# Side-chain swaps in a minibinder against response regulator Rcp1

The target is the response regulator Rcp1 from Sporocytophaga.

Target sequence: MPEKKFNKVLLVDDDKINNYINLRLIRRIGLSEEIIVTNNGQEAITYLKKCDKNELPTLILLDINMPVMDGFEFLEEYEKLKVNTVERPMIVVLTTSTNTNDIKKVESSPIAAGYINKPLTEENLLGFIRRNASVV

Starting binder sequence: PSKEEMREKKKQELKELYRKDRQLFVEVLGEILDDEELVSIAMEVFKELGIDEKELERDVEEFAKNEETAKKIIEIHREAKNQ

Predicted starting complex, target first:
């Protein structure tokens, strides 16, 4: 049983197979009832621009290596949205990279909560959420 | 990455899924049935792994969302076998 549930999860990955794998994982562990799938950063930004404040995702799983708009570009565009919500989503970067520069970019991001090395599993996802739970 | 590289990546992801988690493999197959490109990739996976029809029938009977989905997955497997 997860200690934390999210009203809405946004999946951002150009790989449809990976998106469906992660969608089924999230449903299986009961982390969220509403899961939005997008296939690149631009599609995700477009979706977010249309969301009302009360309908914003509270968890975003973001792949780094994407065409059109990569994950770092997504983070920059997200900051520009200036949605002015009191509650920021937990943005988790998914990566296969051991590249020190990529890791430093994630760690220096003011809005990314951190990263998880792929593949996403129940253990590493729930562990990340537990370590980063700051909700009072 | 090229179109062919992306296709190969997706194929390897499905193969890994089959090896690691049969339930999730069947569930993912059920989600891609309306995407012709992903179905063609699944057909290649069936052929390359030599997935046995009888074993797949047992897997889909147990794990597929419903009987219609199970039948469609088996139909795709049979089509791949005939190519």
């Amino acid at each position: 049983m997860p200690e934390k549930k999210f009203n809405k999860v946004l999946l951002v990955d150009d790989d449809k197979i990976n998106n469906y794998i992660n969608l089924r994982l999230i449903r299986r562990i009961g982390l969220s009832e509403e899961i939005i799938v997008t296939n690149n950063g631009q599609e995700a930004i477009t979706y977010l621009k249309k969301c009302d404040k009360n309908e914003l995702p509270t968890l975003i799983l973001l792949d780094i290596n994407m065409p059109v708009m990569d994950g770092f570009e997504f983070l920059e565009e997200y900051e520009k949205l200036k949605v002015n919500t009191v509650e920021r989503p937990m943005i988790v970067v998914l990566t296969t990279s051991t590249n020190t520069n990529d890791i430093k970019k994630v760690e220096s991001s003011p809005i990314a909560a951190g990263y998880i090395n792929k593949p996403l599993t129940e253990e590493n996802l729930l562990g990340f959420i537990r370590r980063n739970a700051s909700v009072v | 990455p090229s179109k062919e590289e992306m296709r190969e990546k997706k194929k390897q992801e499905l193969k890994e899924l089959y090896r690691k988690d049969r339930q999730l493999f069947v569930e993912v197959l059920g989600e891609i049935l309306d995407d012709e490109e992903l179905v063609s990739i699944a057909m290649e996976v069936f052929k390359e792994l030599g997935i046995d029809e009888k074993e797949l029938e047992r897997d889909v009977e147990e794990f597929a969302k419903n009987e219609e989905t199970a039948k469609k997955i088996i139909e795709i497997h049979r089509e791949a076998k005939n190519q």

All structures and binding outcomes here are computed, and none has been checked by experiment.

## Glu27→Gln

In our computational screen, the binder swap Glu27→Gln is predicted to weaken binding. Glu27, on helix 2, lies against target Arg24 and forms a salt bridge with it. Glutamine has a similar shape but no charge, and the candidate cannot be placed reliably on the target, which suggests that the charge matters. The starting design remains the parent sequence, the best so far, on which the next candidate is built.

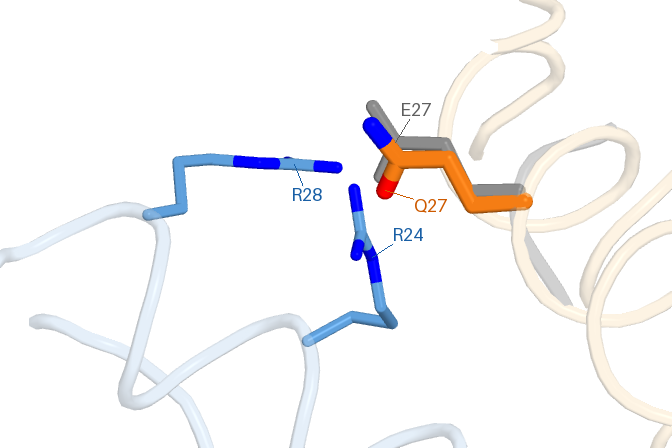
Glu27→Gln near target Arg24 and Arg28, overlaid on the parent's pose, with the old side chain gray, the new one orange and target residues blue. Only one of the repeated predictions is pictured each time, with dashes for its possible hydrogen bonds; some don't hold up in repeat predictions, and the text doesn't count them.

## Glu13→Ser and Asn66→Asp

Predicted affinity following Glu13→Ser and Asn66→Asp turns out higher. On helix 1, Glu13 holds a negative charge close to target Asp15, whereas serine makes a hydrogen bond to it. Binder Lys9 also gains salt bridges with target Asp14 and Asp63, and binder Pro1 meets target Pro67.

Loop position 66 has no lasting target contact in either form, so relief of repulsion at position 13 is the likelier cause, though neither swap is tested alone. Both enter the parent sequence.

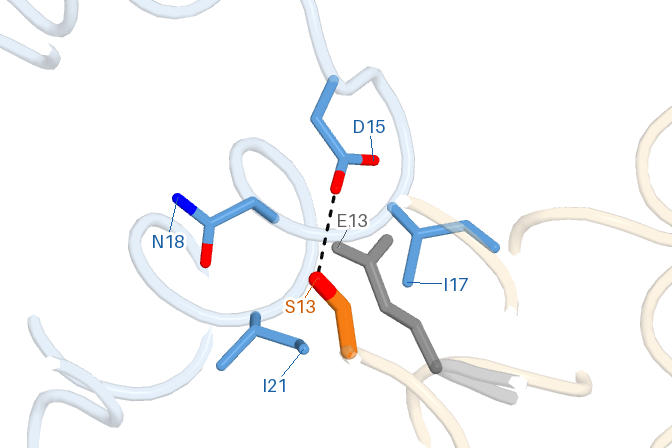
Glu13→Ser beside target Asp15, Ile17, Asn18 and Ile21.

## Leu14→Ala and Lys20→Phe

Together, Leu14→Ala and Lys20→Phe greatly destabilize the modeled complex. In the parent's helix 1, Leu14 rests on target Ile17 and Lys20 on target Pro119; the candidate has no dependable binding geometry. Alanine may be too short to cover the isoleucine, or the rigid phenyl ring may fit poorly where a flexible lysine lies. Neither swap is kept.

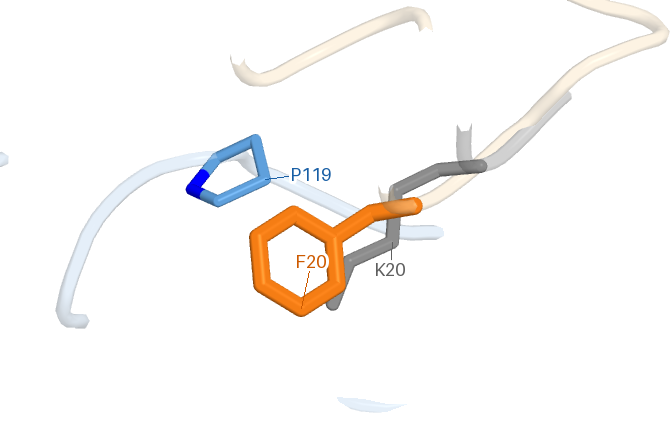
Lys20→Phe beside target Pro119.

## Met6→Asn

Met6→Asn makes predicted binding weaker. Methionine reaches from helix 1 to target Pro67, while the shorter, polar asparagine finds no steady partner. Binder Pro1 and Lys20 also lose their contacts with target Pro67 and Pro119, respectively. A long nonpolar side chain probably helps seat this helix, and Met6 stays.

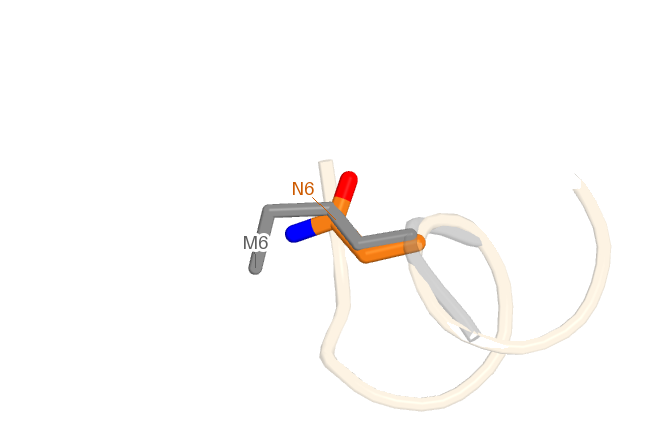
Met6→Asn with the parent overlaid on the new pose and no target residue near enough to draw.

## Glu31→Leu and Ile41→Met

The modeled complex suggests that Glu31→Leu with Ile41→Met loosens binding relative to the parent sequence. Glu31, on helix 2, touches target Tyr20 and Arg24 and pairs with the arginine's charge. Leucine keeps only the tyrosine contact. Position 41, on helix 3, grazes target Ile17 either way.

Binder Leu24 and Glu27 gain contacts with target Tyr20, but binder Pro1 and Lys9 lose some of theirs. The missing bridge to target Arg24 is a plausible cost, and the pair is dropped.

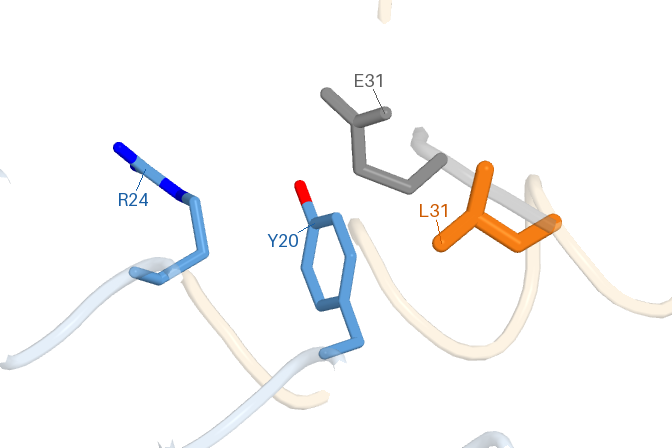
Glu31→Leu beside target Tyr20 and Arg24.

## Ile41→Val

For Ile41→Val, predicted affinity is essentially flat. The smaller valine gives up a marginal contact with target Ile17, while binder Glu27 settles against target Arg24 and binder Asp35 pairs with target Lys16. Position 41 appears peripheral, and the parent sequence keeps isoleucine.

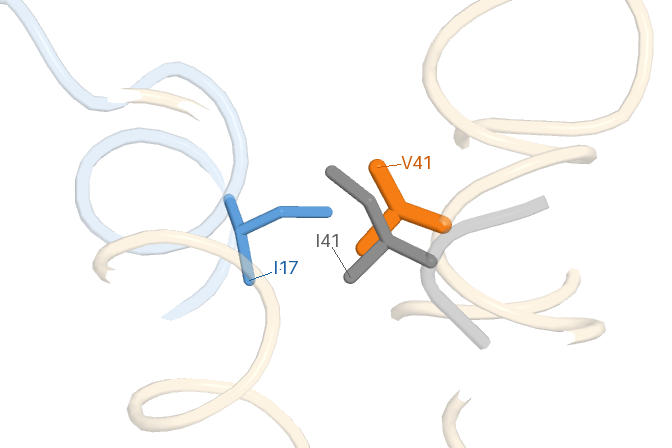
Ile41→Val near target Ile17.

## Leu24→Phe

In the screen, Leu24→Phe is predicted to weaken binding. Leu24, on helix 2, lies along target Arg24, whose side chain offers a hydrocarbon stretch as well as a charged tip. With phenylalanine, the binder's placement becomes uncertain, perhaps because a broad, rigid ring cannot adapt to this surface. The swap is set aside.

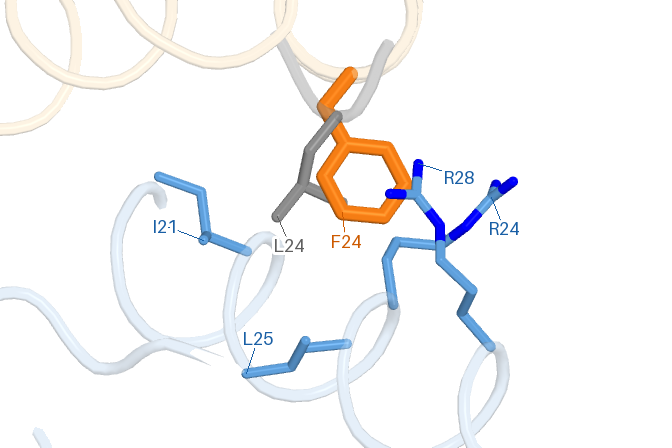
Leu24→Phe among target Ile21, Arg24, Leu25 and Arg28.

## Glu31→Gln and Ile32→Met

After Glu31→Gln and Ile32→Met, computed affinity turns out lower. Gln31 still touches target Tyr20 but loses both the packing and the salt bridge with target Arg24. Its helix 2 neighbor Met32 fails to keep isoleucine's contact with that tyrosine. Elsewhere, binder Leu24 replaces Val28 against target Ile21.

The result again fits a preference for an acid at position 31, although either swap could be responsible. Neither is retained.

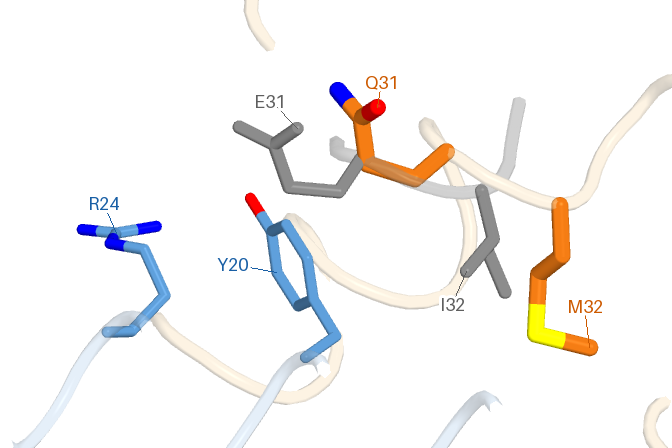
Glu31→Gln and Ile32→Met beside target Tyr20 and Arg24.

## Leu24→Ser

Leu24→Ser is expected to destabilize the complex. Small, polar serine offers little to replace leucine's packing against target Arg24, and no convincing bound arrangement emerges. Taken with the phenylalanine result, this suggests that the site needs nonpolar bulk of a suitable shape. The parent sequence is unchanged.

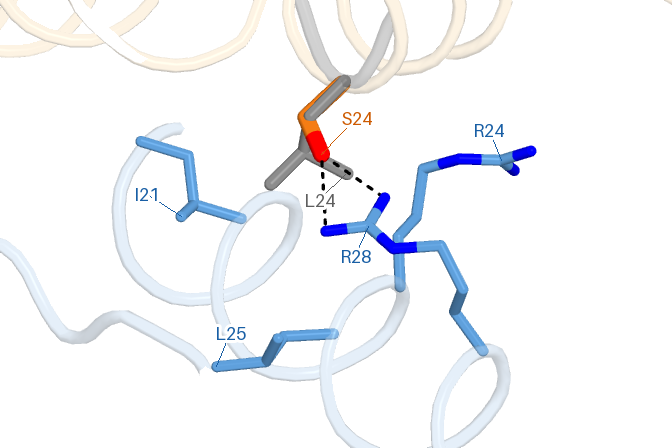
Leu24→Ser among target Ile21, Arg24, Leu25 and Arg28.

## Val28→Gln and Leu38→Asn

Val28→Gln with Leu38→Asn makes predicted binding much weaker. In the parent, Val28 on helix 2 covers target Tyr20 and Ile21, and Leu38 on helix 3 covers target Ile17 and Tyr20. The candidate has no well-defined position on the target. Burying amides against this hydrophobic patch would probably cost them hydrogen bonds to water with little in return. Each swap's share is unknown, and both are discarded.

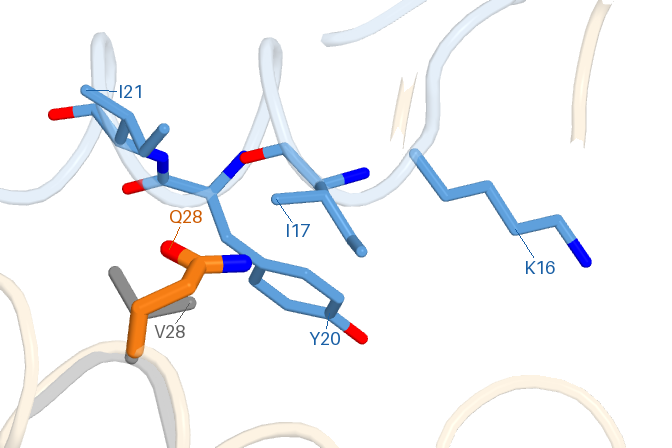
Val28→Gln overlaid on the parent's pose, with target Lys16, Ile17, Tyr20 and Ile21.

## Ser13→Asp and Asp21→Tyr

Modeling suggests that Ser13→Asp with Asp21→Tyr greatly loosens binding compared with the parent sequence. There, Ser13 hydrogen-bonds to target Asp15, and loop residue Asp21 forms a salt bridge with target Arg28. The candidate's contacts cannot be assigned reliably, but chemistry suggests two costs: an acid returns beside target Asp15, and target Arg28 loses a charged partner. Neither swap goes forward.

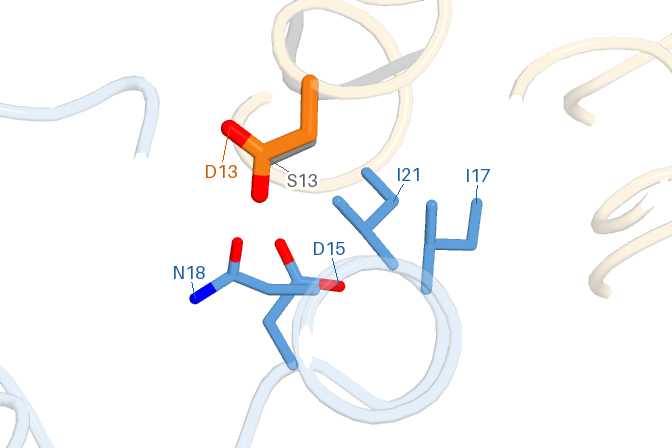
Ser13→Asp overlaid on the parent's pose, with target Asp15, Ile17, Asn18 and Ile21.

## Leu14→Gln

With Leu14→Gln, predicted affinity goes down. Glutamine touches target Ile17 as leucine does, but the binder shifts. Helix 2 gains contacts with target Tyr20 and Ile21, while binder Pro1 leaves target Pro67 and binder Lys9 loses its bridges to target Asp14 and Asp63. An amide is probably a poorer partner for isoleucine even when contact persists, so Leu14 stays.

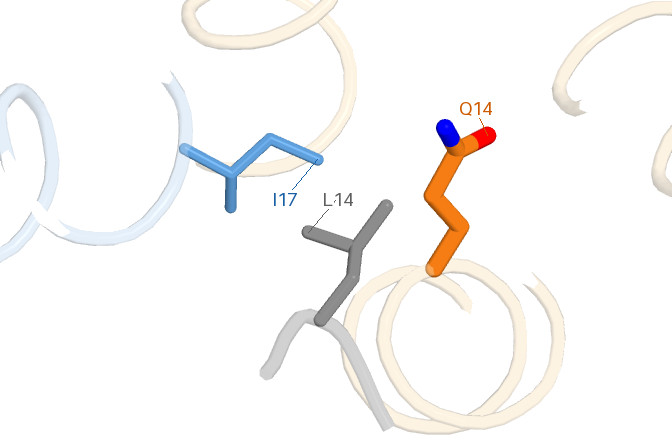
Leu14→Gln beside target Ile17.

## Leu38→Val

The screen predicts that Leu38→Val weakens binding. Leucine spans target Ile17 and Tyr20, whereas valine reaches only the isoleucine. Binder Glu31 also loses its salt bridge with target Arg24, although binder Asp35 gains one with target Lys16. Since both side chains are nonpolar, reach and shape seem to matter here. Leucine is retained.

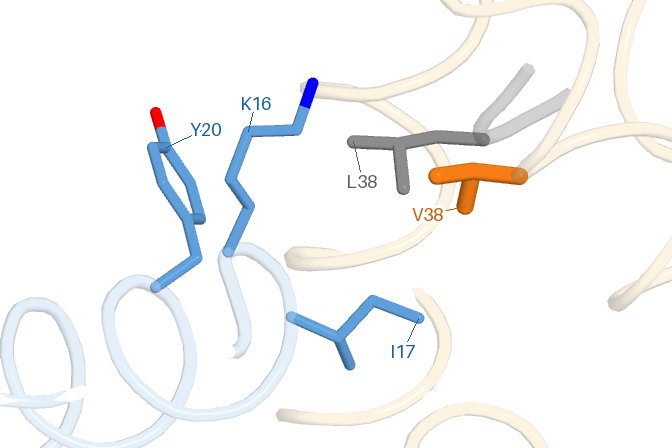
Leu38→Val near target Lys16, Ile17 and Tyr20.

## Asp21→Glu and Leu38→Ile

Modeled affinity following Asp21→Glu and Leu38→Ile turns out lower. Glu21 preserves the salt bridge with target Arg28, while Ile38 holds target Ile17 but loses target Tyr20. Like valine, isoleucine branches next to the backbone, and their shared loss of contact points toward position 38, without excluding a cost from the longer acid. Both swaps are dropped.

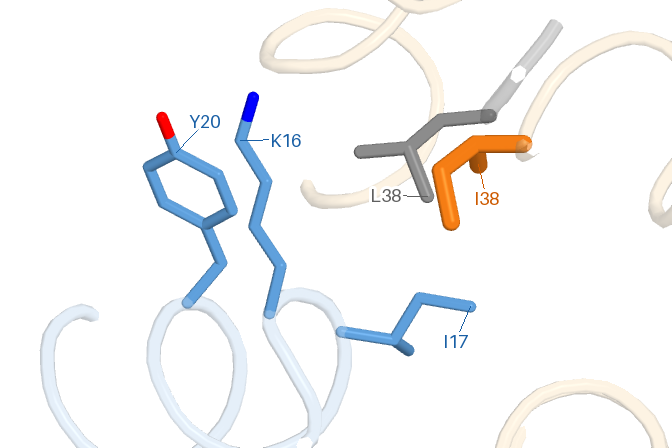
Leu38→Ile near target Lys16, Ile17 and Tyr20.

## Pro1→Asn and Lys9→Glu

The combination of Pro1→Asn and Lys9→Glu destabilizes the predicted complex. Lys9, on helix 1, sits near the like charge of target Lys118, but it bridges to target Asp14 and Asp63, touches target Asp15 and hydrogen-bonds to the backbone of target Asn65. Glutamate keeps none of these contacts, plausibly because the acidic cluster repels it.

At the binder's tip, Asn1 merely brushes target Asn65 in place of proline's contact with target Pro67. Binder Ser13 also loses its hydrogen bond. The parent sequence stands.

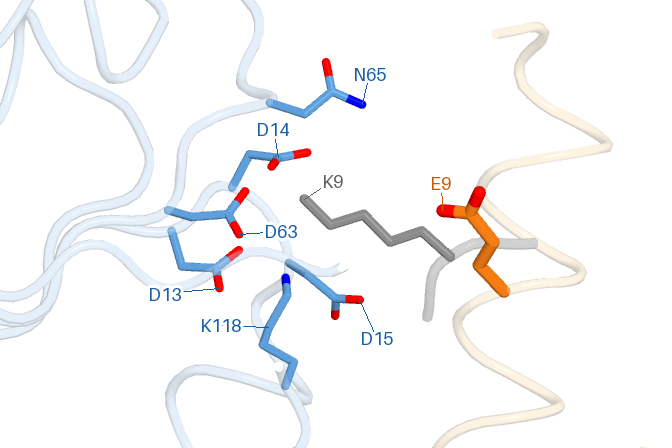
Lys9→Glu with target Asp13, Asp14, Asp15, Asp63, Asn65 and Lys118.

## Lys10→Gln

Lys10→Gln makes predicted binding much stronger. Both side chains extend from helix 1 to lie against target Asp15 and Ile17, but glutamine adds a hydrogen bond to the aspartate. Lysine forms no salt bridge here, so a well-placed neutral donor seems to serve better than its charge.

Binder Met6, Glu27 and Asp35 also gain contacts with target Asp15, Arg24 and Lys16, respectively. Binder Pro1 leaves target Pro67, and binder Lys9 gives up its bridges to target Asp14 and Asp63. This candidate becomes the parent sequence.

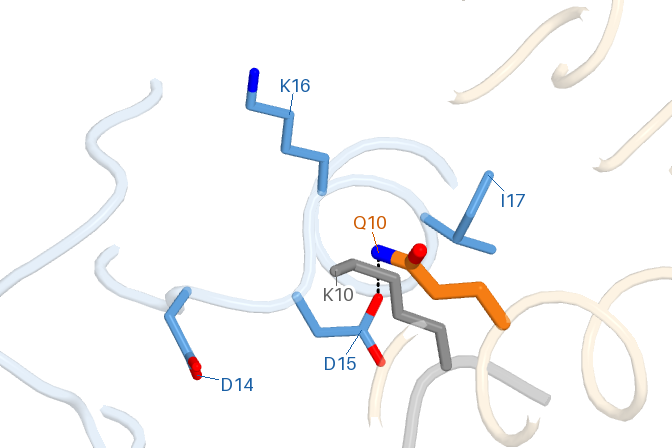
Lys10→Gln beside target Asp14, Asp15, Lys16 and Ile17.

## Met6→Gln and Leu38→Ile

The modeled complex suggests that Met6→Gln with Leu38→Ile loosens binding relative to the new parent. Gln6 trades methionine's packing against target Asp14 and Asp15 for a hydrogen bond to the former and contact with target Pro67. Ile38 keeps target Ile17 but loses target Lys16 and Tyr20. Binder Gln10 redirects its hydrogen bond from target Asp15 to the backbone of target Lys16. The new bonds apparently do not repay these losses, and neither swap is kept.

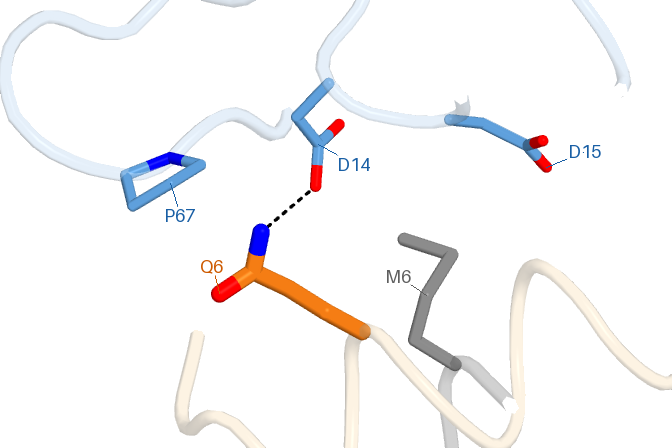
Met6→Gln near target Asp14, Asp15 and Pro67.

## Lys9→Ser

For Lys9→Ser, computed affinity stays about level. In this parent, Lys9 forms a salt bridge with target Asp15 but remains near target Lys118. Serine only skims the aspartate, so losing an attraction and a repulsion together may roughly cancel out. Lys9 remains in the parent sequence.

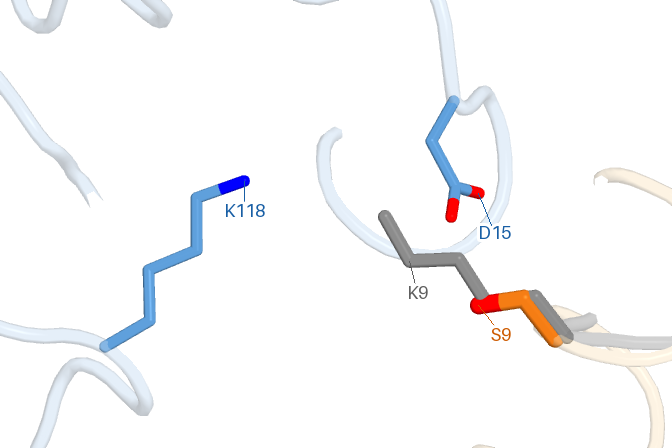
Lys9→Ser near target Asp15 and Lys118.

## Pro1→Gln and Leu24→Met

In the screen, Pro1→Gln with Leu24→Met is predicted to strengthen binding. Position 1 has no stable target contact before or after. Met24 keeps leucine's contact with target Arg24 and also reaches target Leu25. Its flexible, nonpolar chain may fit where phenylalanine is too rigid and serine too small, although the swap is not tested alone. Both changes are carried forward.

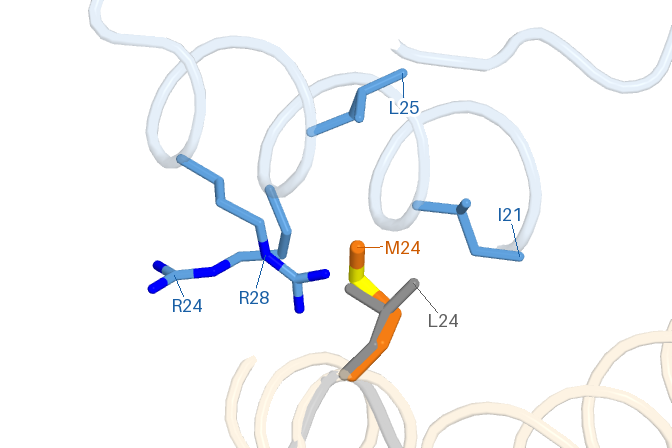
Leu24→Met among target Ile21, Arg24, Leu25 and Arg28.

## The resulting design

The best design carries Pro1→Gln, Lys10→Gln, Glu13→Ser, Leu24→Met and Asn66→Asp. Its interface is modeled with confidence, and it is predicted to bind far better than the starting design.

Final binder sequence: QSKEEMREKQKQSLKELYRKDRQMFVEVLGEILDDEELVSIAMEVFKELGIDEKELERDVEEFAKDEETAKKIIEIHREAKNQ

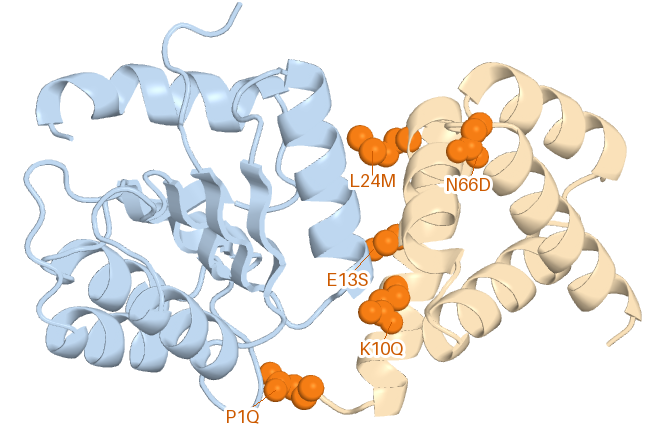
The final complex, with the target pale blue, the binder pale orange and side chains that differ from the start as orange spheres.

## What Rcp1 wants from a binder

The predictions favor nonpolar cover for target Ile17, Tyr20 and Ile21, supplied by binder Leu14, Leu17, Val28, Ile32 and Leu38. Single swaps support leucine at positions 14 and 38; the evidence for Val28 and Ile32 comes from paired swaps, and that for Leu17 from contacts alone. At binder position 24, methionine appears best suited to reach both target Arg24 and Leu25.

Around this patch, the models favor acids facing the target's basic residues: binder Asp21 with target Arg28, binder Glu27 with target Arg24 and Arg28, binder Glu31 with target Arg24, and the unvaried binder Asp35 with target Lys16.

Near target Asp14 and Asp15, they favor methionine at binder position 6 and especially glutamine at position 10. Binder Ser13 has no steady contact in the final model, so its value may lie in replacing an acid, while position 9 tolerates lysine or serine.

The predictions argue against placing acids opposite the target's acidic loop, removing the acids that face its arginines, and putting polar or shortened side chains on its hydrophobic patch. They also disfavor phenylalanine or serine at binder position 24, and branching next to the backbone at binder position 38.